# Side-chain swaps in a nanobody against YagU

YagU is a bacterial membrane protein involved in acid resistance.

Target sequence: MPSLLLGSLLSGVAVSVATTATLAGMALVEGKRAIQPLNATSHWYHGDPAGHVRRFDAGHTVLGFATHLAASVFWASIFQAMRKIAPRRAPLIDAAGLTAVAAVVDYGVVPERLTPGWEKALSPRAIAVAYAAMAVTLLVTCPRRKER

Starting nanobody (VHH) sequence: QVQLQESGGGLVQPGGSLRLSCAASGFIFSHYNMYWVRQAPEKGLEWVSTIDTGGTQTYYKDSVKGRFTVSRDNAKNTLYLQMNSLKPEDAAQYYCAKRLPFGFIFGYYTPYGLYRGQGTQVTVSS

Co-folded model of the target and the binder:
Amino acid sequence: MPSLLLGSLLSGVAVSVATTATLAGMALVEGKRAIQPLNATSHWYHGDPAGHVRRFDAGHTVLGFATHLAASVFWASIFQAMRKIAPRRAPLIDAAGLTAVAAVVDYGVVPERLTPGWEKALSPRAIAVAYAAMAVTLLVTCPRRKER
Amino acid sequence: QVQLQESGGGLVQPGGSLRLSCAASGFIFSHYNMYWVRQAPEKGLEWVSTIDTGGTQTYYKDSVKGRFTVSRDNAKNTLYLQMNSLKPEDAAQYYCAKRLPFGFIFGYYTPYGLYRGQGTQVTVSS
């Protein structure tokens, strides 16, 4: 069984990759460049123009991905801890509930500068799809209670 | 608690200028985009201008582009609107505003999803 740290890192990386791919796909559907949502996540440092950067740019793209990865690992670590504390509770409830909390924190609590920044590039619908991808990924990376 | 206090309104002749100020408190000013919206008598609320958190990206309603300039001083927690070449159609109550939680769903060019101050009156005499 992986440790809490290893499980959190593996789940967090999976969440980061899945949501990045989802956001890239939704960007293409909305007539944007696939890289734009990732660049947008650097907006806490670069400001609103980050959402309009249409190319790979190390200052925007790397910072945006690092920020997103850190946030994904953070939420995944909370999920992994919830699973250790209440392993008999249905994992779907924990994944959906944590994702709902993350969405509320990201867009309902934090200052506008500290949001994930996806609203700079994408519609609210695309953002909702990304959170759905997060919930699914948390669920599929859920630690098993016990296996022989 | 969030407080936004507008000032600088008044009576001006067509072609004149006014500078509006908005003193902000109760939130981390530098972490929010700021908005100017206005409302003429018996008309709906109208978006005028938006400025990003760093003050480098500015957006304007088409009818005021080139005449109005939004700016902010994050060290003084103050938002400004310089209004030049004022026209009678610019007469309105002007409000300083910031985004409410989840307000992003209304977009950046809309007066909705905002917390507004009490406003300051701009009157343009014929």
């Amino acid at each position: 069984m992986p440790s809490l740290l290893l499980g959190s890192l593996l789940s967090g990386v999976a969440v980061s990759v899945a949501t990045t791919a989802t956001l890239a796909g939704m960007a293409l559907v909305e007539g944007k460049r696939a890289i734009q949502p990732l660049n947008a996540t650097s907006h806490w440092y670069h400001g609103d123009p980050a959402g309009h950067v249409r190319r790979f740019d190390a200052g925007h793209t790397v910072l945006g991905f690092a920020t997103h990865l850190a946030a994904s690992v953070f939420w995944a670590s909370i999920f992994q801890a919830m699973r250790k504390i209440a392993p008999r509770r249905a994992p779907l409830i924990d994944a959906a509930g944590l994702t709902a909390v993350a969405a509320v924190v990201d867009y309902g609590v934090v200052p506008e500068r500290l949001t994930p920044g996806w609203e700079k590039a994408l519609s609210p619908r695309a953002i909702a799809v990304a959170y759905a991808a997060m919930a699914v990924t948390l669920l599929v990376t859920c630690p098993r209670r016990k296996e022989r | 608690q969030v407080q936004l206090q507008e000032s600088g309104g008044g009576l001006v002749q067509p072609g004149g200028s006014l500078r509006l100020s908005c003193a902000a408190s109760g939130f981390i000013f530098s972490h929010y985009n700021m908005y100017w919206v206005r409302q003429a008598p018996e008309k709906g609320l109208e978006w005028v201008s938006t400025i990003d958190t760093g003050g480098t990206q500015t957006y304007y309603k088409d009818s005021v582009k080139g005449r109005f300039t939004v700016s902010r001083d994050n060290a003084k927690n103050t938002l400004y609107l310089q209004m030049n070449s004022l026209k009678p159609e610019d007469a309105a109550q002007y409000y300083c505003a910031k985004r409410l939680p989840f307000g992003f769903i209304f977009g950046y060019y809309t007066p909705y999803g905002l917390y507004r101050g009490q406003g300051t009156q701009v009157t343009v005499s014929s």

The site on the target comprised a loop, V110 to L114, and nearby helical residues, including D48, P49, V104, Y107, G108, E119, K120, P124 and I127. Numbering runs sequentially along each chain and follows no antibody scheme. All structures and binding outcomes described here were computed, not measured.

Each variant carried one swap in the binder and was compared with the incumbent, the best design up to that point. A swap was carried forward only where stated.

## R99->T

Binder R99, in CDR3, lay against target E112. With R99->T, the modelled complex seemed far more loosely bound. No reliable pose emerged, but threonine plausibly lacked the reach and positive charge that suited arginine to this glutamate.

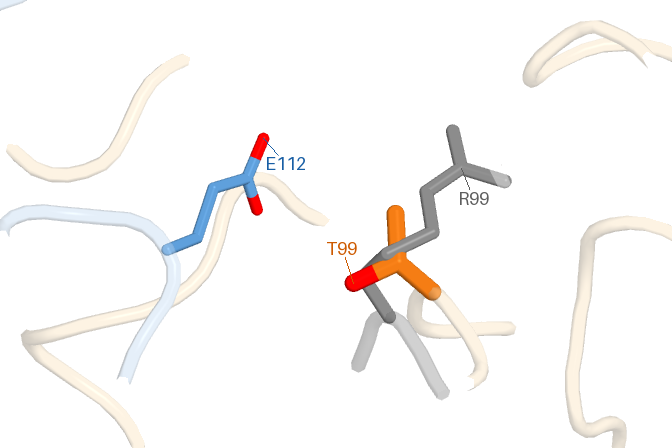
R99->T beside target E112, with the old side chain in gray, the new one in orange and the target in blue. The close-ups each come from a single predicted structure, whose polar contacts are dashed; the text follows the consensus of the predictions, so the two can differ.

## Y108->P

Further along CDR3, binder Y108 formed a hydrogen bond with target K120. Y108->P had essentially no effect on predicted binding. Proline made no lasting contact with the target, suggesting that the bond contributed little in this background.

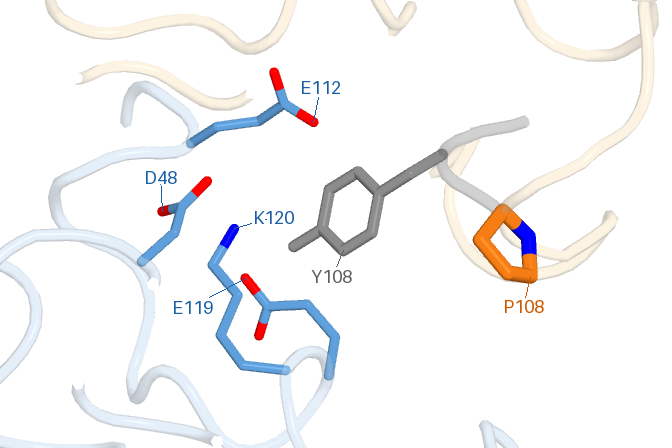
Y108->P with target D48, E112, E119 and K120.

## P101->G

The ring of binder P101, in CDR3, rested on target G108. When it came to P101->G, computed binding got much worse. The binder could not be placed with confidence. Glycine may have cost both the close packing and the backbone rigidity that proline supplied.

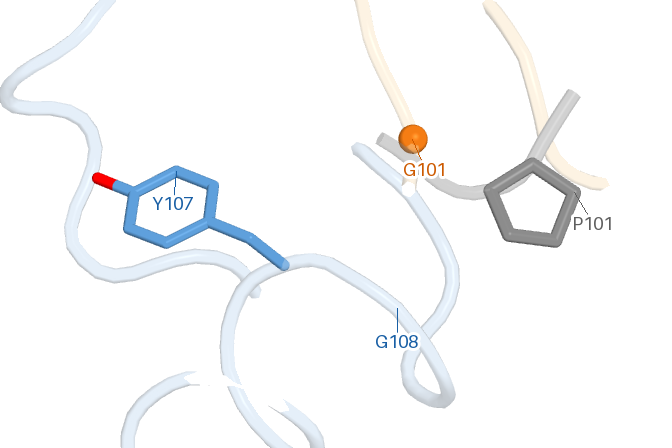
P101->G near target Y107 and G108.

## N33->Y

Binder N33, in CDR1, hydrogen-bonded to target D48 and E112, and also held E112 through its backbone and by packing. N33->Y was predicted to be detrimental relative to the incumbent. The pose became uncertain, perhaps because a bulky ring could not replace a small amide between these acidic residues.

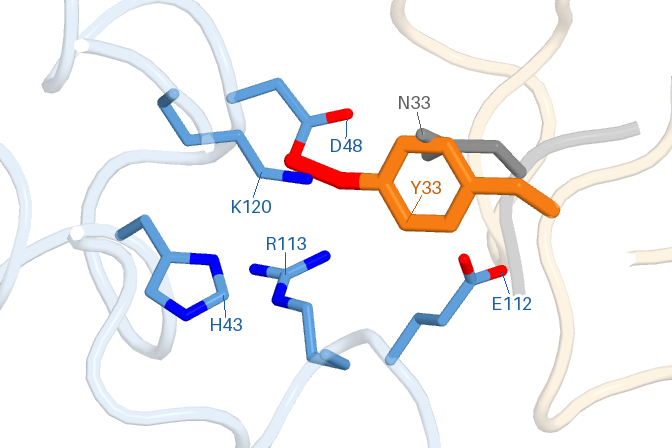
N33->Y among target H43, D48, E112, R113 and K120.

## Y35->F

Binder Y35, in CDR1, only grazed target E112. With Y35->F, the predicted complex appeared much less tightly bound. No dependable pose was obtained. The swap removed just a hydroxyl, and the marginal original contact did not explain so large a loss.

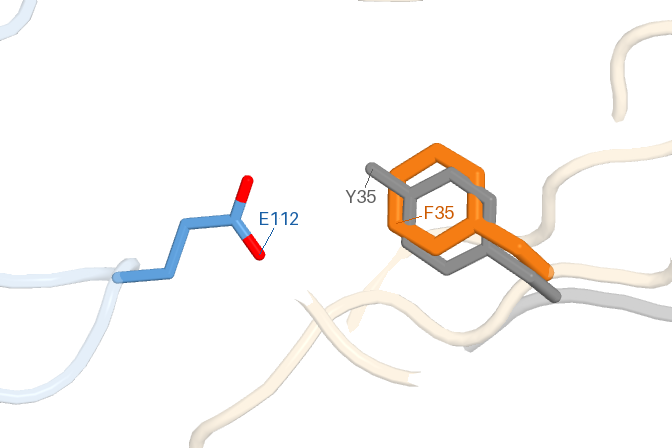
Y35->F next to target E112.

## Q57->A

In CDR2, binder Q57 sat against target P49. Q57->A improved predicted binding, and this variant became the incumbent. Alanine kept the P49 contact, while binder Y35 gained a hydrogen bond to target E112 and binder T53 met target R113. A methyl group probably sufficed against the nonpolar proline ring and let neighbouring residues settle closer.

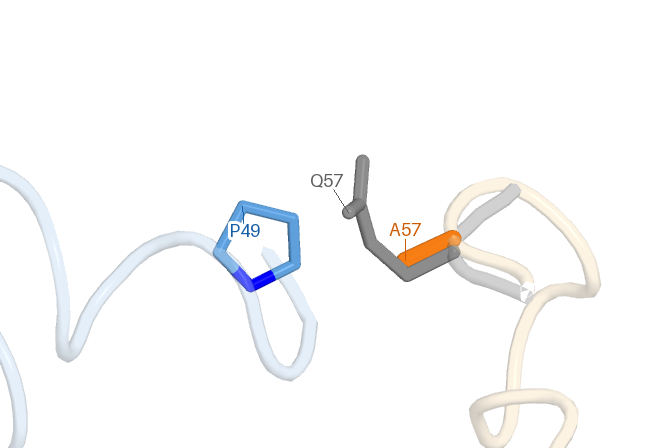
Q57->A beside target P49.

## I105->P

Binder I105, in CDR3, made a nonpolar contact with target P124. For I105->P, modelled binding got far worse. The variant had no well-defined pose. Proline restricts the backbone and lacks an amide hydrogen, so it may have distorted the loop.

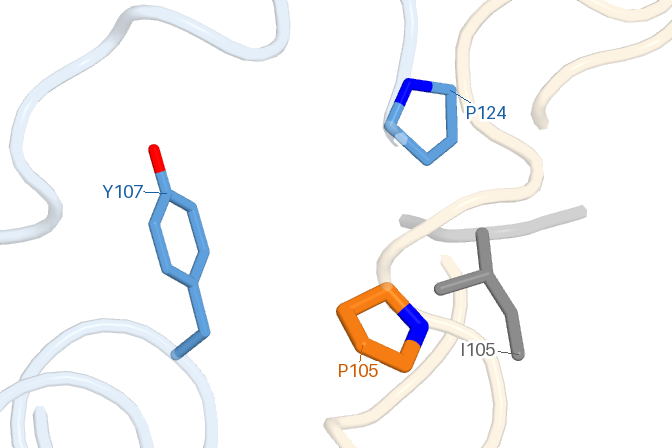
I105->P with target Y107 and P124.

## Y35->N

In the incumbent carrying A57, binder Y35 hydrogen-bonded to target E112. Y35->N was predicted to benefit binding and was carried forward. Asparagine made no persistent target contact, so the contacts did not account for the gain. Given the phenylalanine result, this position may have preferred polarity to a purely hydrophobic ring, although the backgrounds differed.

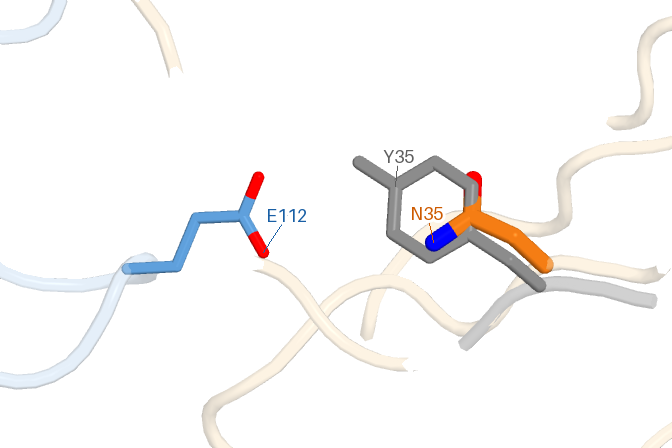
Y35->N near target E112.

## P101->L

Binder P101 still lay against target G108 in the new incumbent. With P101->L, the computed complex seemed far more loosely bound. Leucine met target V109 instead. Binder R99 traded a salt bridge with target E112 for a hydrogen bond to the target V110 backbone, binder Y32 left E112, and binder F102 lost its backbone bond to target Y107. Together with the glycine variant, this suggested a need for proline's compact, rigid ring.

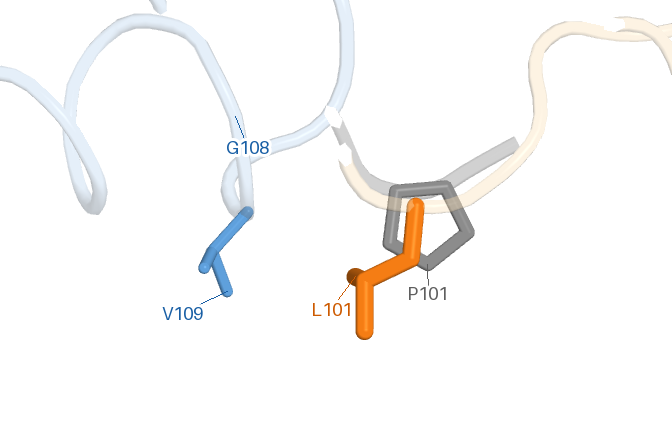
P101->L with target G108 and V109, the old binder overlaid on the new pose.

## H31->F

Binder H31, in CDR1, touched target P111 and R113 and made backbone-to-backbone hydrogen bonds with E112 and R113. H31->F strengthened predicted binding and joined A57 and N35 in the incumbent. Phenylalanine preserved the backbone bonds and the P111 contact, but leaned on target L114 in place of R113. Its nonpolar ring probably matched the proline and leucine surface better than a polar imidazole did.

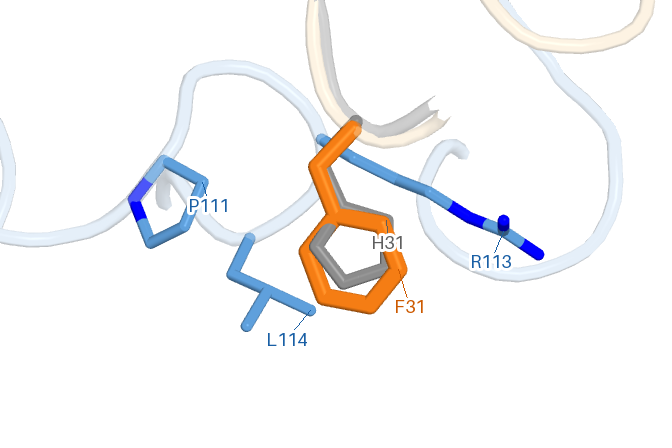
H31->F alongside target P111, R113 and L114.

## N33->Y alongside F31, N35 and A57

Binder N33 now hydrogen-bonded to target D48 through its side chain, retaining its backbone bond and packing with target E112. As for N33->Y in this background, predicted binding got much worse. No trustworthy pose was found. The intervening swaps had apparently not made room for tyrosine at this polar junction.

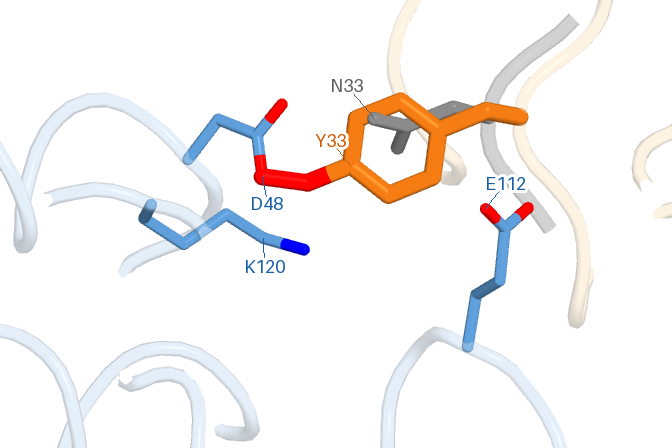
N33->Y with target D48, E112 and K120.

## F102->G

Binder F102, in CDR3, covered target V104, Y107 and G108, and its backbone hydrogen-bonded to that of Y107. F102->G was expected to be highly detrimental to binding. Glycine made only a backbone bond, now to target G108. Binder Y32 and A57 parted from target E112 and P49, respectively, and binder N33 lost its bond to target D48. These wider losses suggested that the ring helped seat the whole nanobody.

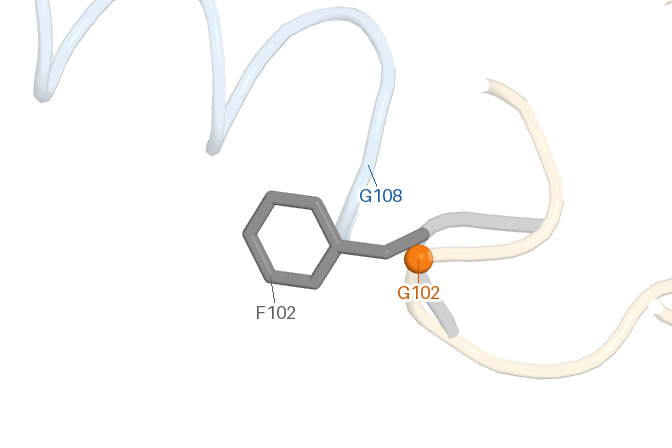
F102->G at target G108, the old binder superimposed on the new pose.

## I105->N

In this incumbent, binder I105 only brushed target P124. With I105->N, the modelled complex seemed more loosely bound. The pose shifted, leaving asparagine in faint contact with target E112. Binder R99 and F102 found new hydrogen bonds to the target backbone, but binder N33 and D52 lost theirs to target D48, and binder Y32 left E112. A nonpolar side chain here may have helped hold CDR3 in position despite little direct contact.

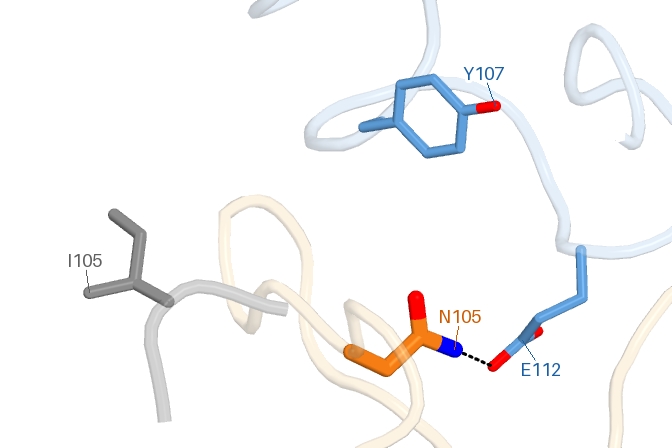
I105->N with target Y107 and E112, the old binder overlaid on the new pose.

## I105->L

The same lightly engaged binder isoleucine, beside target P124, was next exchanged for its isomer. I105->L left predicted binding about unchanged, and the incumbent was kept. Leucine rested more fully on P124 without a clear benefit, consistent with either aliphatic side chain being adequate.

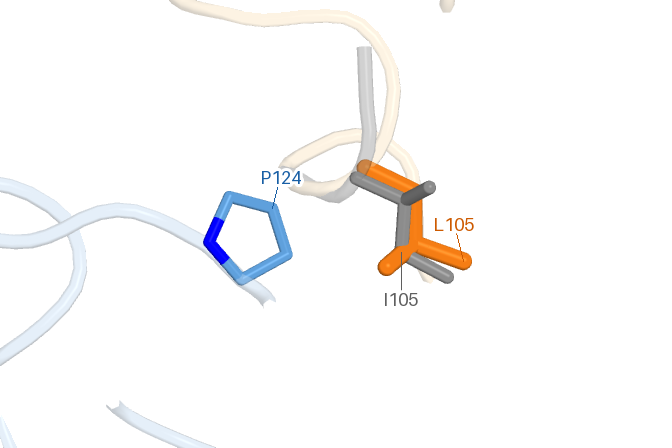
I105->L beside target P124.

## F102->L

The incumbent's F102 spanned target V104, Y107 and G108, with a backbone bond to Y107. In the case of F102->L, computed binding got far worse. Leucine touched only G108, to which the backbone bond also moved. Binder Y32 and P101 lost their packing against target E112 and G108, respectively, and binder N33 lost its bond to target D48. Hydrophobicity alone thus seemed insufficient without the broad aromatic face.

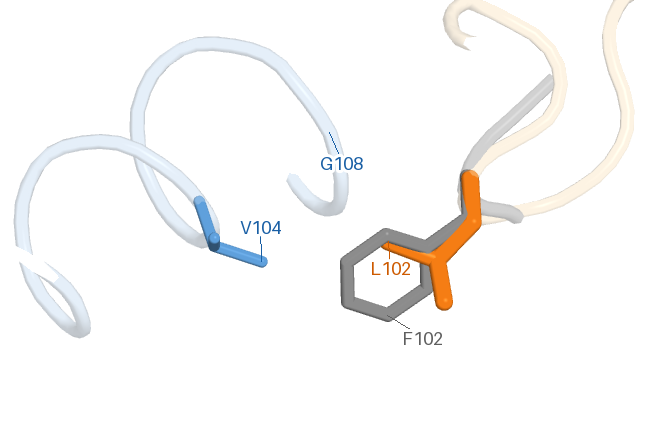
F102->L with target V104 and G108, the old binder superimposed on the new pose.

## D52->R

Binder D52, in CDR2, lay against target D48 and hydrogen-bonded to its backbone, bringing like charges close together. D52->R was predicted to be strongly detrimental relative to the incumbent. The pose could not be assigned reliably. The fit and backbone bond of the short aspartate probably mattered more than any attraction offered by the much longer arginine.

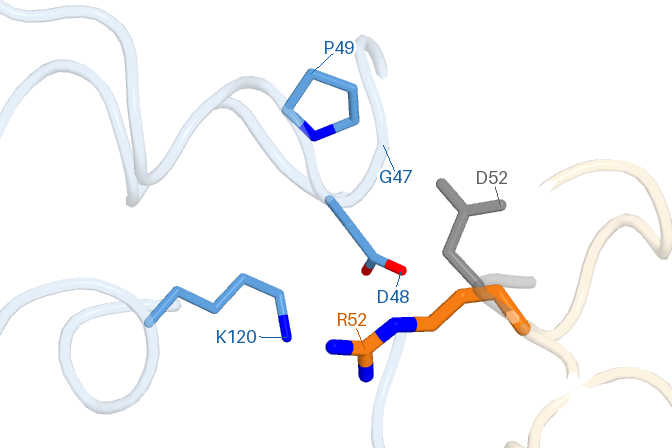
D52->R among target G47, D48, P49 and K120.

## Y32->R

Binder Y32, in CDR1, nestled against target P111 and E112. With Y32->R, the predicted complex looked far more weakly held. No convincing pose remained. Although arginine could in principle pair with the glutamate, it presumably could not reproduce the packing of an aromatic ring against proline.

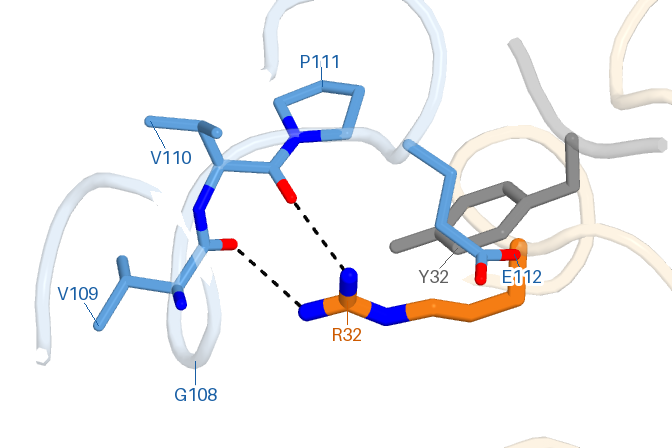
Y32->R beside target residues G108 to E112.

## F104->R

Binder F104, in CDR3, sat among target Y107, E119, P124 and I127. F104->R weakened predicted binding. In a shifted pose, arginine formed a salt bridge with target E112 and hydrogen bonds to the target backbone at Y107 and V110, and binder F102 also gained contacts. However, binder Y32 and A57 lost their packing against target E112 and P49, and binder N33 its bond to target D48. The new polar bonds apparently did not repay leaving a largely hydrophobic patch.

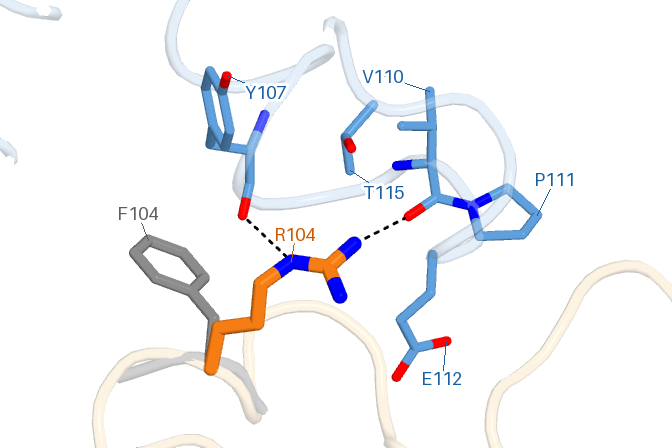
F104->R with target Y107, V110, P111, E112 and T115, the old binder overlaid on the new pose.

## Q57->A, Y35->N and H31->F combined

The best design overall carried Q57->A, Y35->N and H31->F. It was predicted to bind far better than the starting nanobody, and its interface was modelled with confidence.

Final sequence: QVQLQESGGGLVQPGGSLRLSCAASGFIFSFYNMNWVRQAPEKGLEWVSTIDTGGTATYYKDSVKGRFTVSRDNAKNTLYLQMNSLKPEDAAQYYCAKRLPFGFIFGYYTPYGLYRGQGTQVTVSS

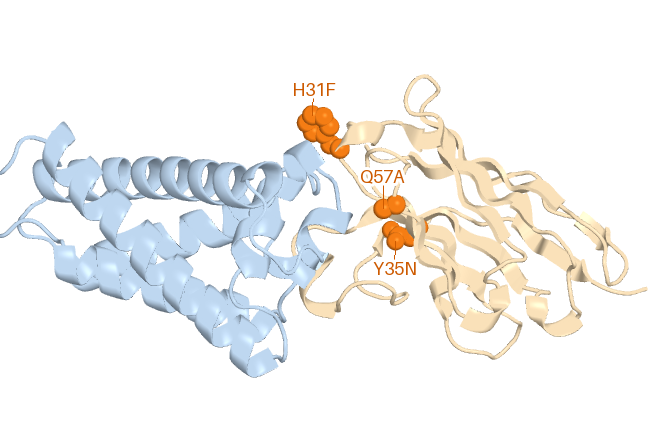
The whole final complex, with the target in pale blue, the binder in pale orange and the side chains changed by Q57->A, Y35->N and H31->F as orange spheres.

## What the predictions favored

Against the target's helical surface around Y107, the predictions favored aromatic rings at binder positions 102 and 104, supported by proline at 101 and isoleucine or leucine at 105. Against the target loop from P111 to L114, they favored phenylalanine at binder position 31, tyrosine at 32 and arginine at 99, the last beside target E112. Near target D48, short hydrogen-bonding side chains, binder N33 and D52, fared best. Smaller residues were preferred at binder position 57, where alanine met target P49, and at 35, where asparagine needed no steady contact. Binder Y108 reached target E112, E119 and K120 in the final model, but had seemed dispensable in the starting design.

The predictions disfavored tyrosine at binder position 33, phenylalanine at 35, threonine at 99, glycine or leucine at 101 and 102, and proline or asparagine at 105. Despite the site's acidic residues, they also disfavored arginine at binder positions 32, 52 and 104, suggesting that this target rewarded close fit and aromatic packing over added positive charge.